# Nanobody mutations against a heavy-metal-associated domain protein

The target is a heavy-metal-associated domain-containing protein from a Nitrososphaerales archaeon.

Target sequence, possibly one domain of the protein: MVDLKEKQRIRVRIVGMDCYSCSLLLDRTLRRVKGIERVRVNYVLDTVFVEFDPSIISENDILQMIKKKTGYDAFINH

Starting nanobody, numbered sequentially along the chain: QVQLVESGGGLVQAGGSLRLACIASGRTASIYAIAWFRQAPGKEREFVAAINWEGGNTYYGESVKGRFTISRDNAKNTVYLQMNRLKPEDTAVYFCAALLLKDVDESDESEYLFWGQGTQVTVSS

Predicted complex (target, then binder):
Amino acid sequence: MVDLKEKQRIRVRIVGMDCYSCSLLLDRTLRRVKGIERVRVNYVLDTVFVEFDPSIISENDILQMIKKKTGYDAFINH
Amino acid sequence: QVQLVESGGGLVQAGGSLRLACIASGRTASIYAIAWFRQAPGKEREFVAAINWEGGNTYYGESVKGRFTISRDNAKNTVYLQMNRLKPEDTAVYFCAALLLKDVDESDESEYLFWGQGTQVTVSS
């Protein structure tokens, strides 16, 4: 079956993420969010790749979730 | 990006009943669960009840179990709290809140991202 829903992909920069356990928390948190389909955290580059369904969750919701769960500020590279 | 509006609060005699409503708008497809919390003057916020948006599983705080019933009408994006056999200690501001994460404790207020403004419930003796 062909999936007609468009997925969106963003790369989020995390300010000051300097602990490996923090990157694991971020990965675990985002994988639990309804509407997020793929997550890849790059601890070395302080970035996270997120693929999501924009009809379910927005970029701003993802940023708010990151801030709430980790305490780190985050922004999207376009 | 989920907005929540509570209604149905008011003054009621002990032993009476009230029905609260929580109306969700915005990106409601992102909601995993809706919960009610309450806060009495000078006290910490307390978990009341929660319901999963799609599955309908319900959870209750011990102080309200058997007296309160949470239910949902997904066609209207609305969650109801039926409060029966009300007691003066049920007096509080009642807040609804939205959870966007699965596999967390639905009674843990720190997991809830979006909150309503609250509705006052006062139970007189």

Every structure and outcome here comes from computation, and no binding has been measured.

## CDR3 at target R32 and the helix around K68

Round 1 makes the binder mutation K102->E in CDR3. The lysine rests against target R32, and their backbones share a hydrogen bond. The variant ranks worse than the starting design, which remains the baseline. Its position on the target is too uncertain to assign contacts. An acid beside an arginine looks favorable on charge alone, so the original contacts do not explain this result.

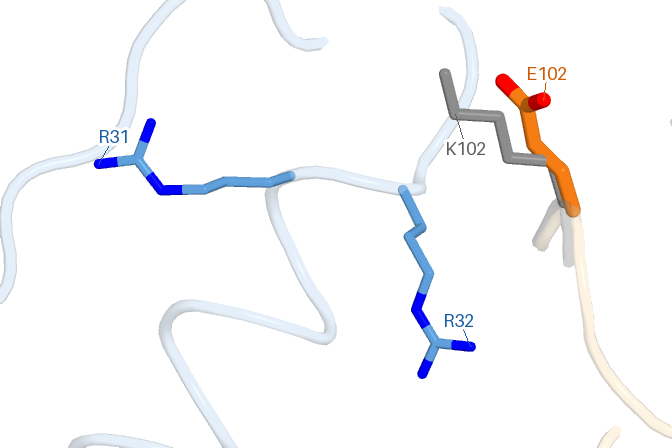
K102->E beside target R31 and R32, with the old side chain in gray, the new one in orange and target residues in blue. Dashes in these pictures mark polar contacts in a single prediction; the text goes by what most predictions agree on, which may be fewer bonds.

Round 2 tries L113->T, near the end of CDR3, where the leucine lies against target helix residues Q64 and K68. This ranks worse, and no reliable complex emerges. Threonine is shorter, more polar and branched next to the backbone, so it may cover the carbon-rich stems of those side chains less well.

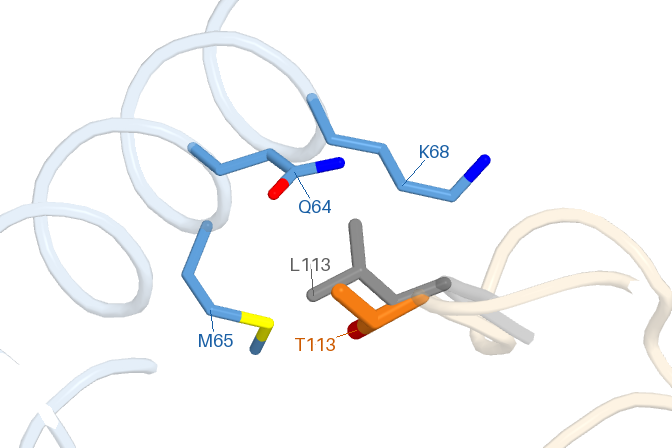
L113->T with target Q64, M65 and K68.

Round 3 changes the neighboring binder residue, Y112->W. The tyrosine hydrogen-bonds to target K68 through its backbone. The design ranks worse and cannot be placed with confidence. Tryptophan has the same backbone groups, so the effect is probably indirect, with a different ring shape altering how CDR3 sits.

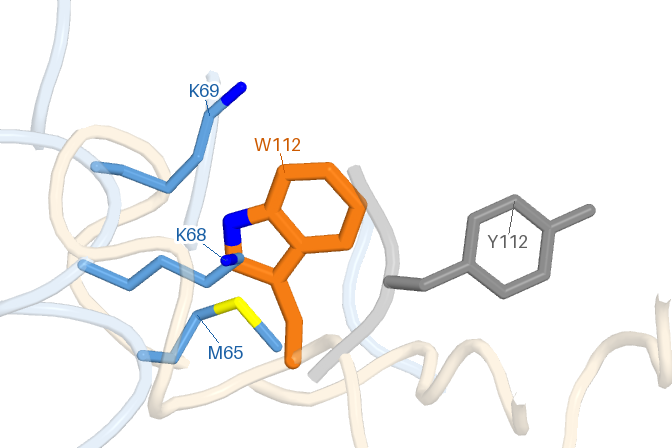
Y112->W laid onto the baseline pose, with target M65, K68 and K69.

## CDR1 and CDR3 across the target's loops and helices

In round 4 the mutation is I31->L in CDR1, at a residue whose backbone hydrogen-bonds to target loop residue K34. Leucine ranks worse, leaving the binding mode unresolved. The two side chains differ only in branching. The contacts offer no direct explanation, although isoleucine may help shape the loop.

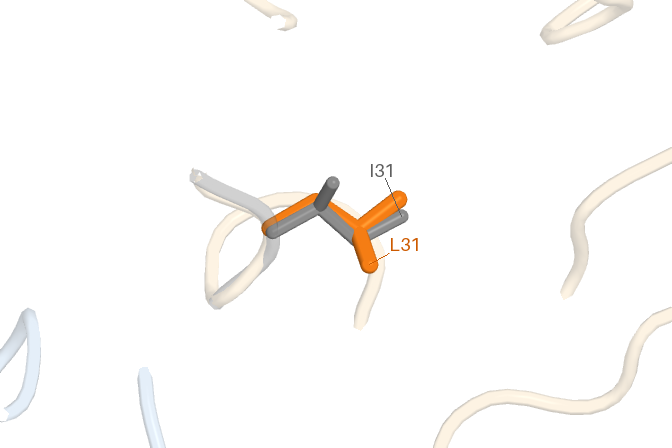
I31->L, with no target residue near enough to be drawn.

Round 5 tests L113->I, replacing the CDR3 leucine that touches target Q64 and K68. The result is a worse ranking, with no dependable contacts to inspect. Size and hydrophobicity are preserved, which points to shape. Like threonine, isoleucine branches at its first side-chain carbon and may carry its bulk too close to the backbone.

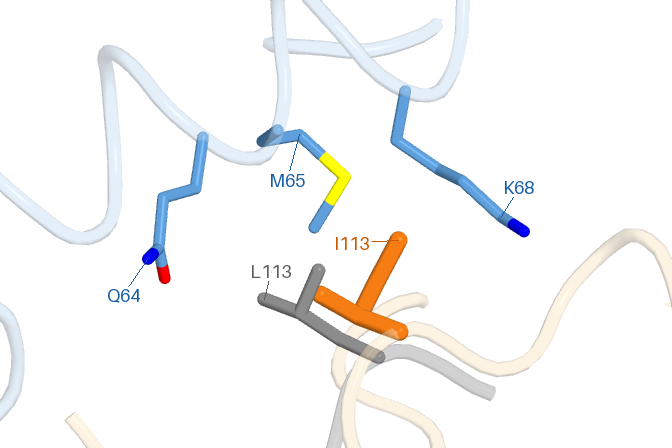
L113->I beside target Q64, M65 and K68.

Round 6 introduces R27->A in CDR1. The arginine hydrogen-bonds to the backbone of target P54 and lies along I57 and S58 in the same target loop. With alanine the design ranks worse, and its docking is uncertain. A methyl group can neither donate that hydrogen bond nor span that surface, which likely accounts for the loss.

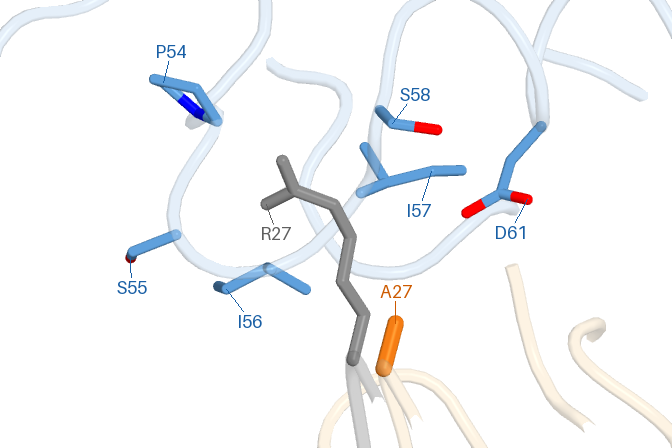
R27->A with target P54, S55, I56, I57, S58 and D61.

Round 7 makes L100->F in CDR3. The leucine touches target M65, while its backbone pairs with that of target K34. This variant ranks worse and yields no trustworthy arrangement of the two chains. A rigid ring may fit poorly beside the methionine and pull the backbone hydrogen bond out of line.

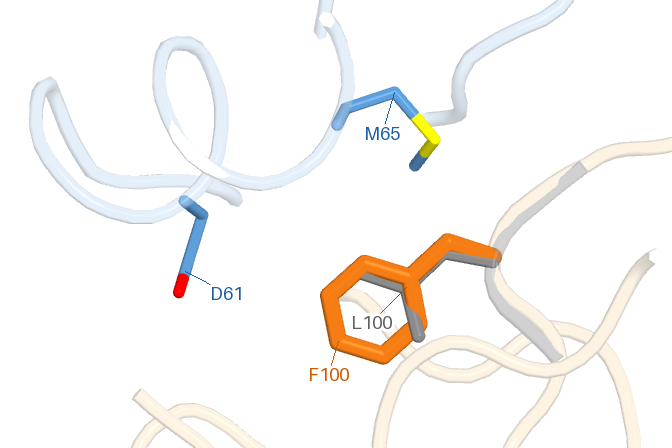
L100->F near target D61 and M65.

Round 8 tries Y112->P, at the CDR3 tyrosine whose backbone bonds to target K68. Proline ranks worse, and the interface is left undefined. It restricts backbone angles and removes both the amide hydrogen and the aromatic ring. As with tryptophan, a change in loop shape is a plausible cause.

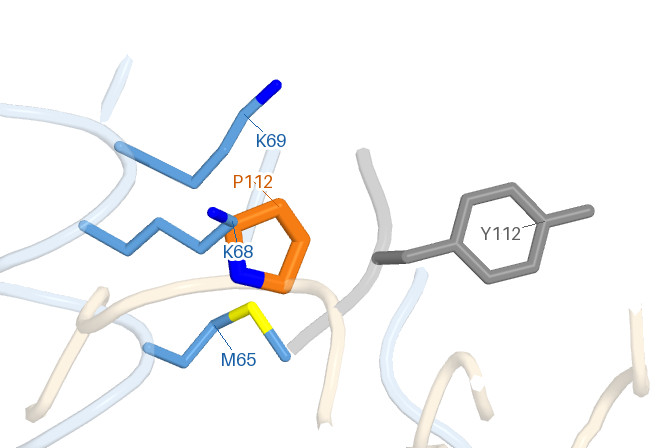
Y112->P superimposed on the baseline pose, alongside target M65, K68 and K69.

The mutation in round 9 is A29->E in CDR1. The alanine sits against target I56 and makes a backbone hydrogen bond to target K34. The design comes out worse in the ranking, without a credible placement. Glutamate probably brings too much length and charge to a close contact with a nonpolar side chain.

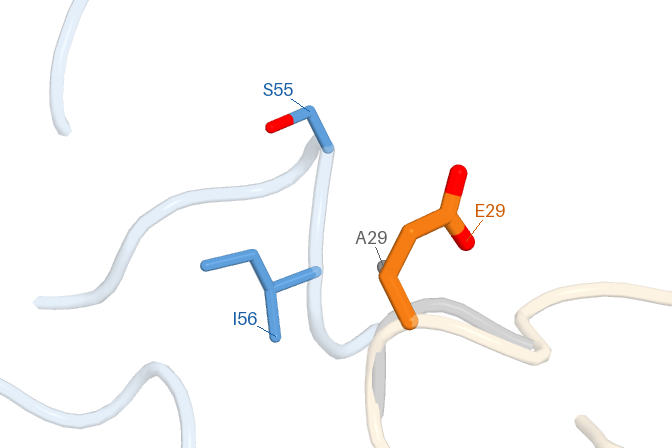
A29->E next to target S55 and I56.

Round 10 tests L113->E, where the binder's leucine meets target Q64 and K68. Glutamate ranks worse, and the modelled complex is too doubtful to show whether it pairs with the lysine. Together with the threonine and isoleucine results, this suggests that the site favors nonpolar bulk held away from the backbone over a complementary charge.

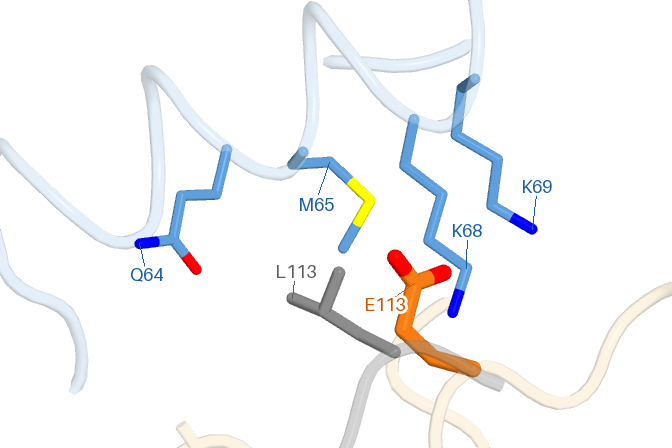
L113->E with target Q64, M65, K68 and K69.

Round 11 makes K102->D, at the CDR3 lysine that leans on target R32 and pairs with its backbone. It ranks worse, with no clear binding geometry. Neither acid helps here, perhaps because both disturb the loop conformation that brings the two backbones together.

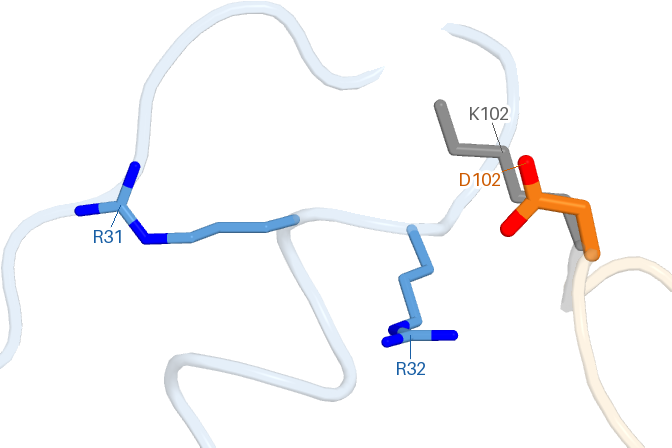
K102->D beside target R31 and R32.

In round 12, Y112->L replaces the binder tyrosine that reaches target K68 through a backbone hydrogen bond. The variant ranks worse, and its contacts cannot be assigned. A larger aromatic, a proline and an aliphatic residue have all fallen short, suggesting that tyrosine supports CDR3 in a way its target contact does not reveal.

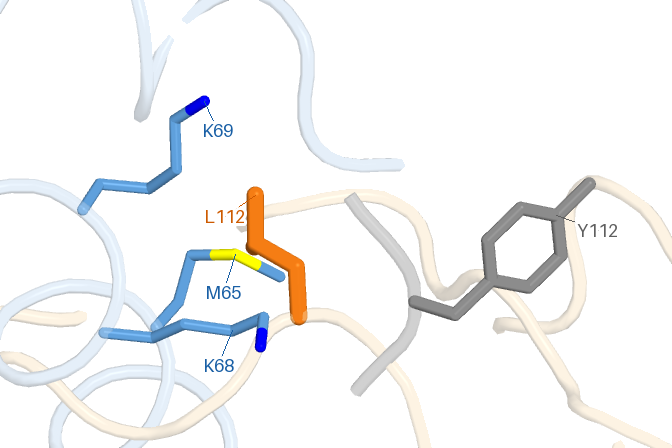
L112 from the Y112->L mutation laid onto the baseline pose, with target M65, K68 and K69.

Round 13 introduces L100->E, at the CDR3 leucine that contacts target M65 and bonds to the backbone of target K34. The ranking is worse, and the nanobody has no well-defined position. Burying a carboxylate against methionine is likely costly. Taken with phenylalanine, this suggests that both the shape and the nonpolar character of leucine matter.

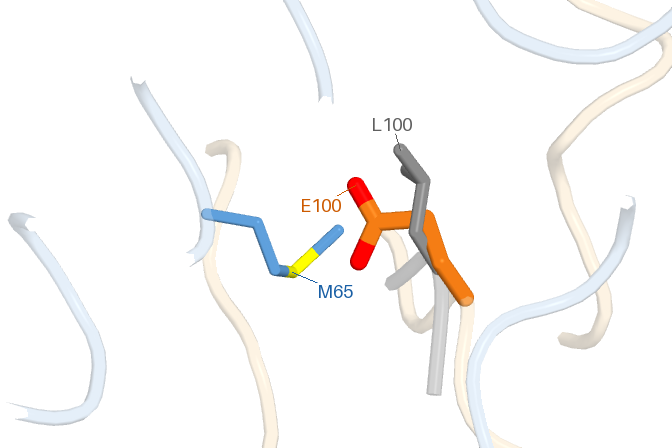
L100->E with target M65.

## CDR1 beside target I56

Round 14 tries S30->V in CDR1, where the serine touches target I56. Valine ranks worse and gives no reliable picture of the interface. A nonpolar residue might seem a natural partner for isoleucine, but this loop may need serine's small size or its hydroxyl.

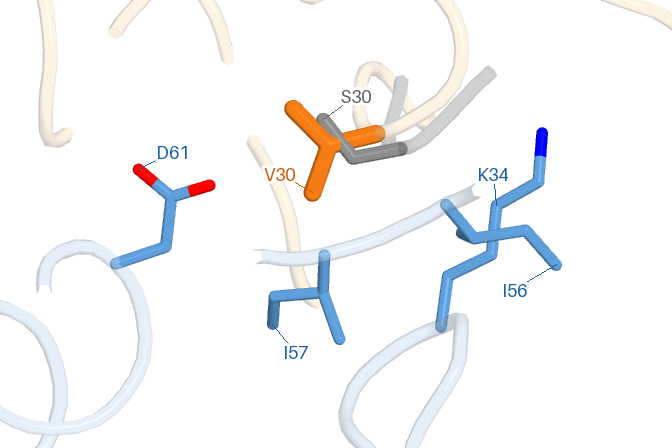
S30->V among target K34, I56, I57 and D61.

Round 15 makes S30->I, at the same binder serine next to target I56. This design ranks worse, with its docking unresolved. Both replacements are hydrophobic and branch close to the backbone, so crowding and loss of polarity cannot be separated as causes. The baseline is still the starting design.

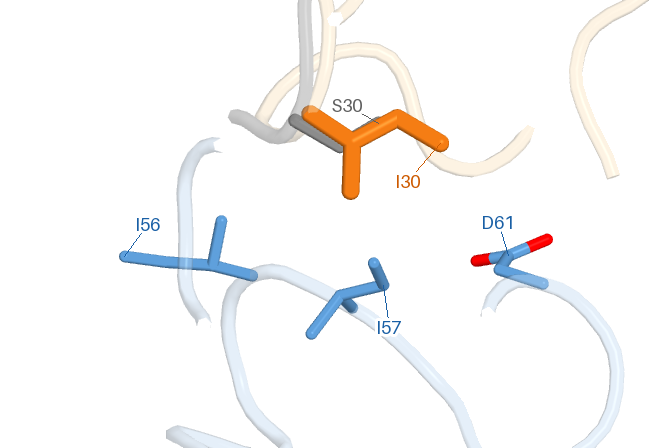
S30->I with target I56, I57 and D61.

## The end of CDR3 at target Q64

Round 16 tests F114->W in CDR3, where the phenylalanine only grazes target D61 and Q64. The variant ranks better and becomes the baseline. Binder W114 now rests against target Q64, and neighboring binder L113 gains a contact with target M65. The larger indole ring probably reaches the helix more fully and helps seat this end of the loop.

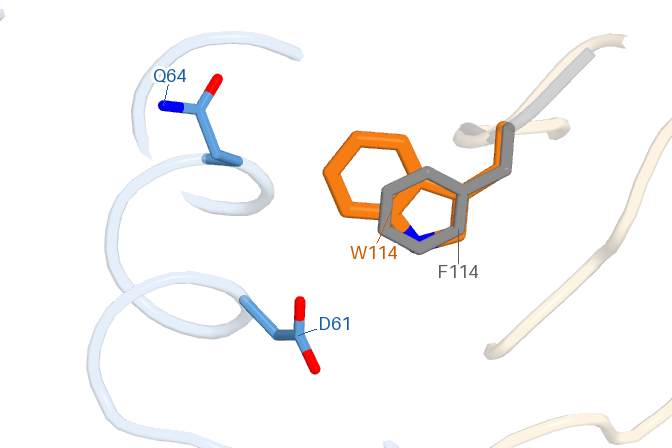
F114->W beside target D61 and Q64.

Round 17 makes L113->F on the baseline carrying W114. Here the binder's leucine touches target Q64, M65 and K68. Phenylalanine ranks better and is carried forward. It meets the same target residues, while binder L101 loses its contact with target M65. With no new partner to explain the gain, the likely reason is fuller coverage of the same patch. Phenylalanine carries nonpolar bulk away from the backbone, which fits the results for threonine, isoleucine and glutamate, although those were tried without W114.

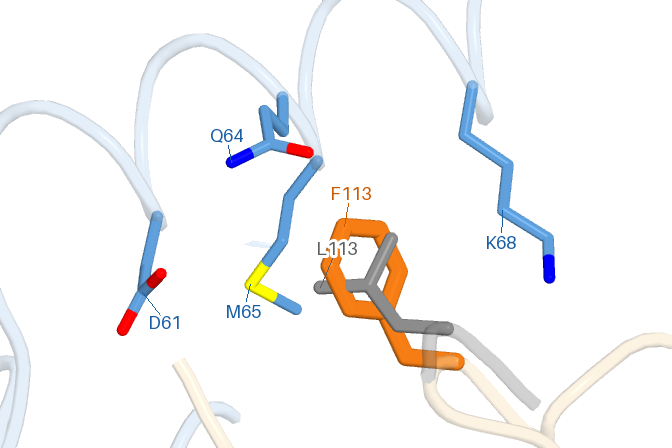
L113->F with target D61, Q64, M65 and K68.

## CDR1 at binder position 32

Round 18 introduces Y32->V into the baseline carrying F113 and W114. This CDR1 tyrosine has no consistent contact with the target. The design ranks better, and the mutation is kept. Binder V32 lies against target K34, while binder K102 stops leaning on target R32 but keeps their backbone hydrogen bond. The compact valine may fit along the lysine's hydrocarbon stem in a way the tyrosine ring cannot.

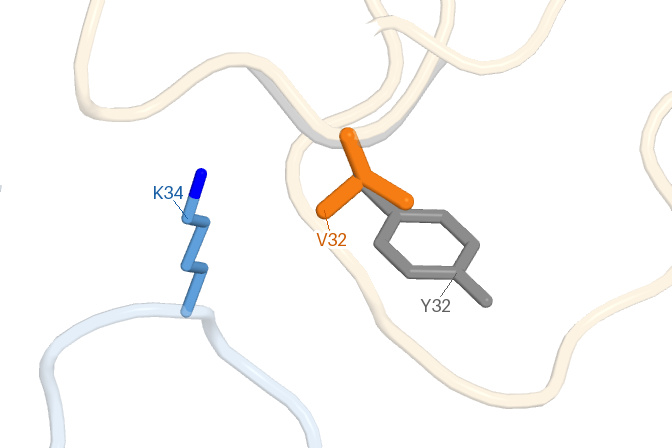
Y32->V next to target K34.

## The whole interface

The best design combines Y32->V, L113->F and F114->W. It ranks far better than the start, and its interface is predicted with moderate confidence.

Final nanobody: QVQLVESGGGLVQAGGSLRLACIASGRTASIVAIAWFRQAPGKEREFVAAINWEGGNTYYGESVKGRFTISRDNAKNTVYLQMNRLKPEDTAVYFCAALLLKDVDESDESEYFWWGQGTQVTVSS

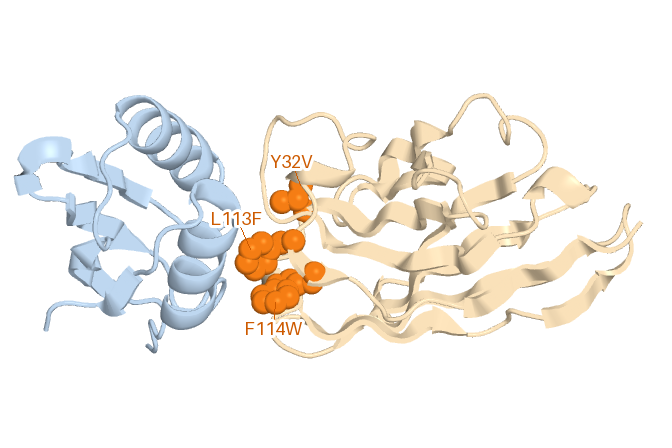
The final complex, with the target in pale blue, the binder in pale orange and the side chains that differ from the start as orange spheres.

The predictions favor a binder that surrounds target K34. Binder A29, I31 and L100 hydrogen-bond to it through their backbones, E54 in CDR2 forms a salt bridge with it, and a compact nonpolar residue at binder position 32 lies alongside. On the target loop from P54 to S58, they favor the long hydrogen-bond donor R27 in the binder, with small residues at binder positions 29 and 30 against target I56.

Along the target helix bearing Q64, M65 and K68, the preference is for hydrophobic side chains of particular shapes: leucine at binder position 100, phenylalanine at 113 and tryptophan at 114. Binder E111 adds a salt bridge to target K69. Binder L101 covers target T29, R32 and V33, while binder V104 and the backbone of K102 also meet that arginine. The roles of binder E54, L101, V104 and E111 rest on modelled contacts alone, since none is mutated.

The predictions disfavor acids at binder positions 29, 100, 102 and 113, even where a positive target residue is close. They also argue against trimming R27 to alanine, putting phenylalanine at 100, or using side chains that branch next to the backbone at 30 and 113. Binder I31, K102 and Y112 are best retained, since a side chain with little direct contact may still help hold its loop in the shape the target accepts.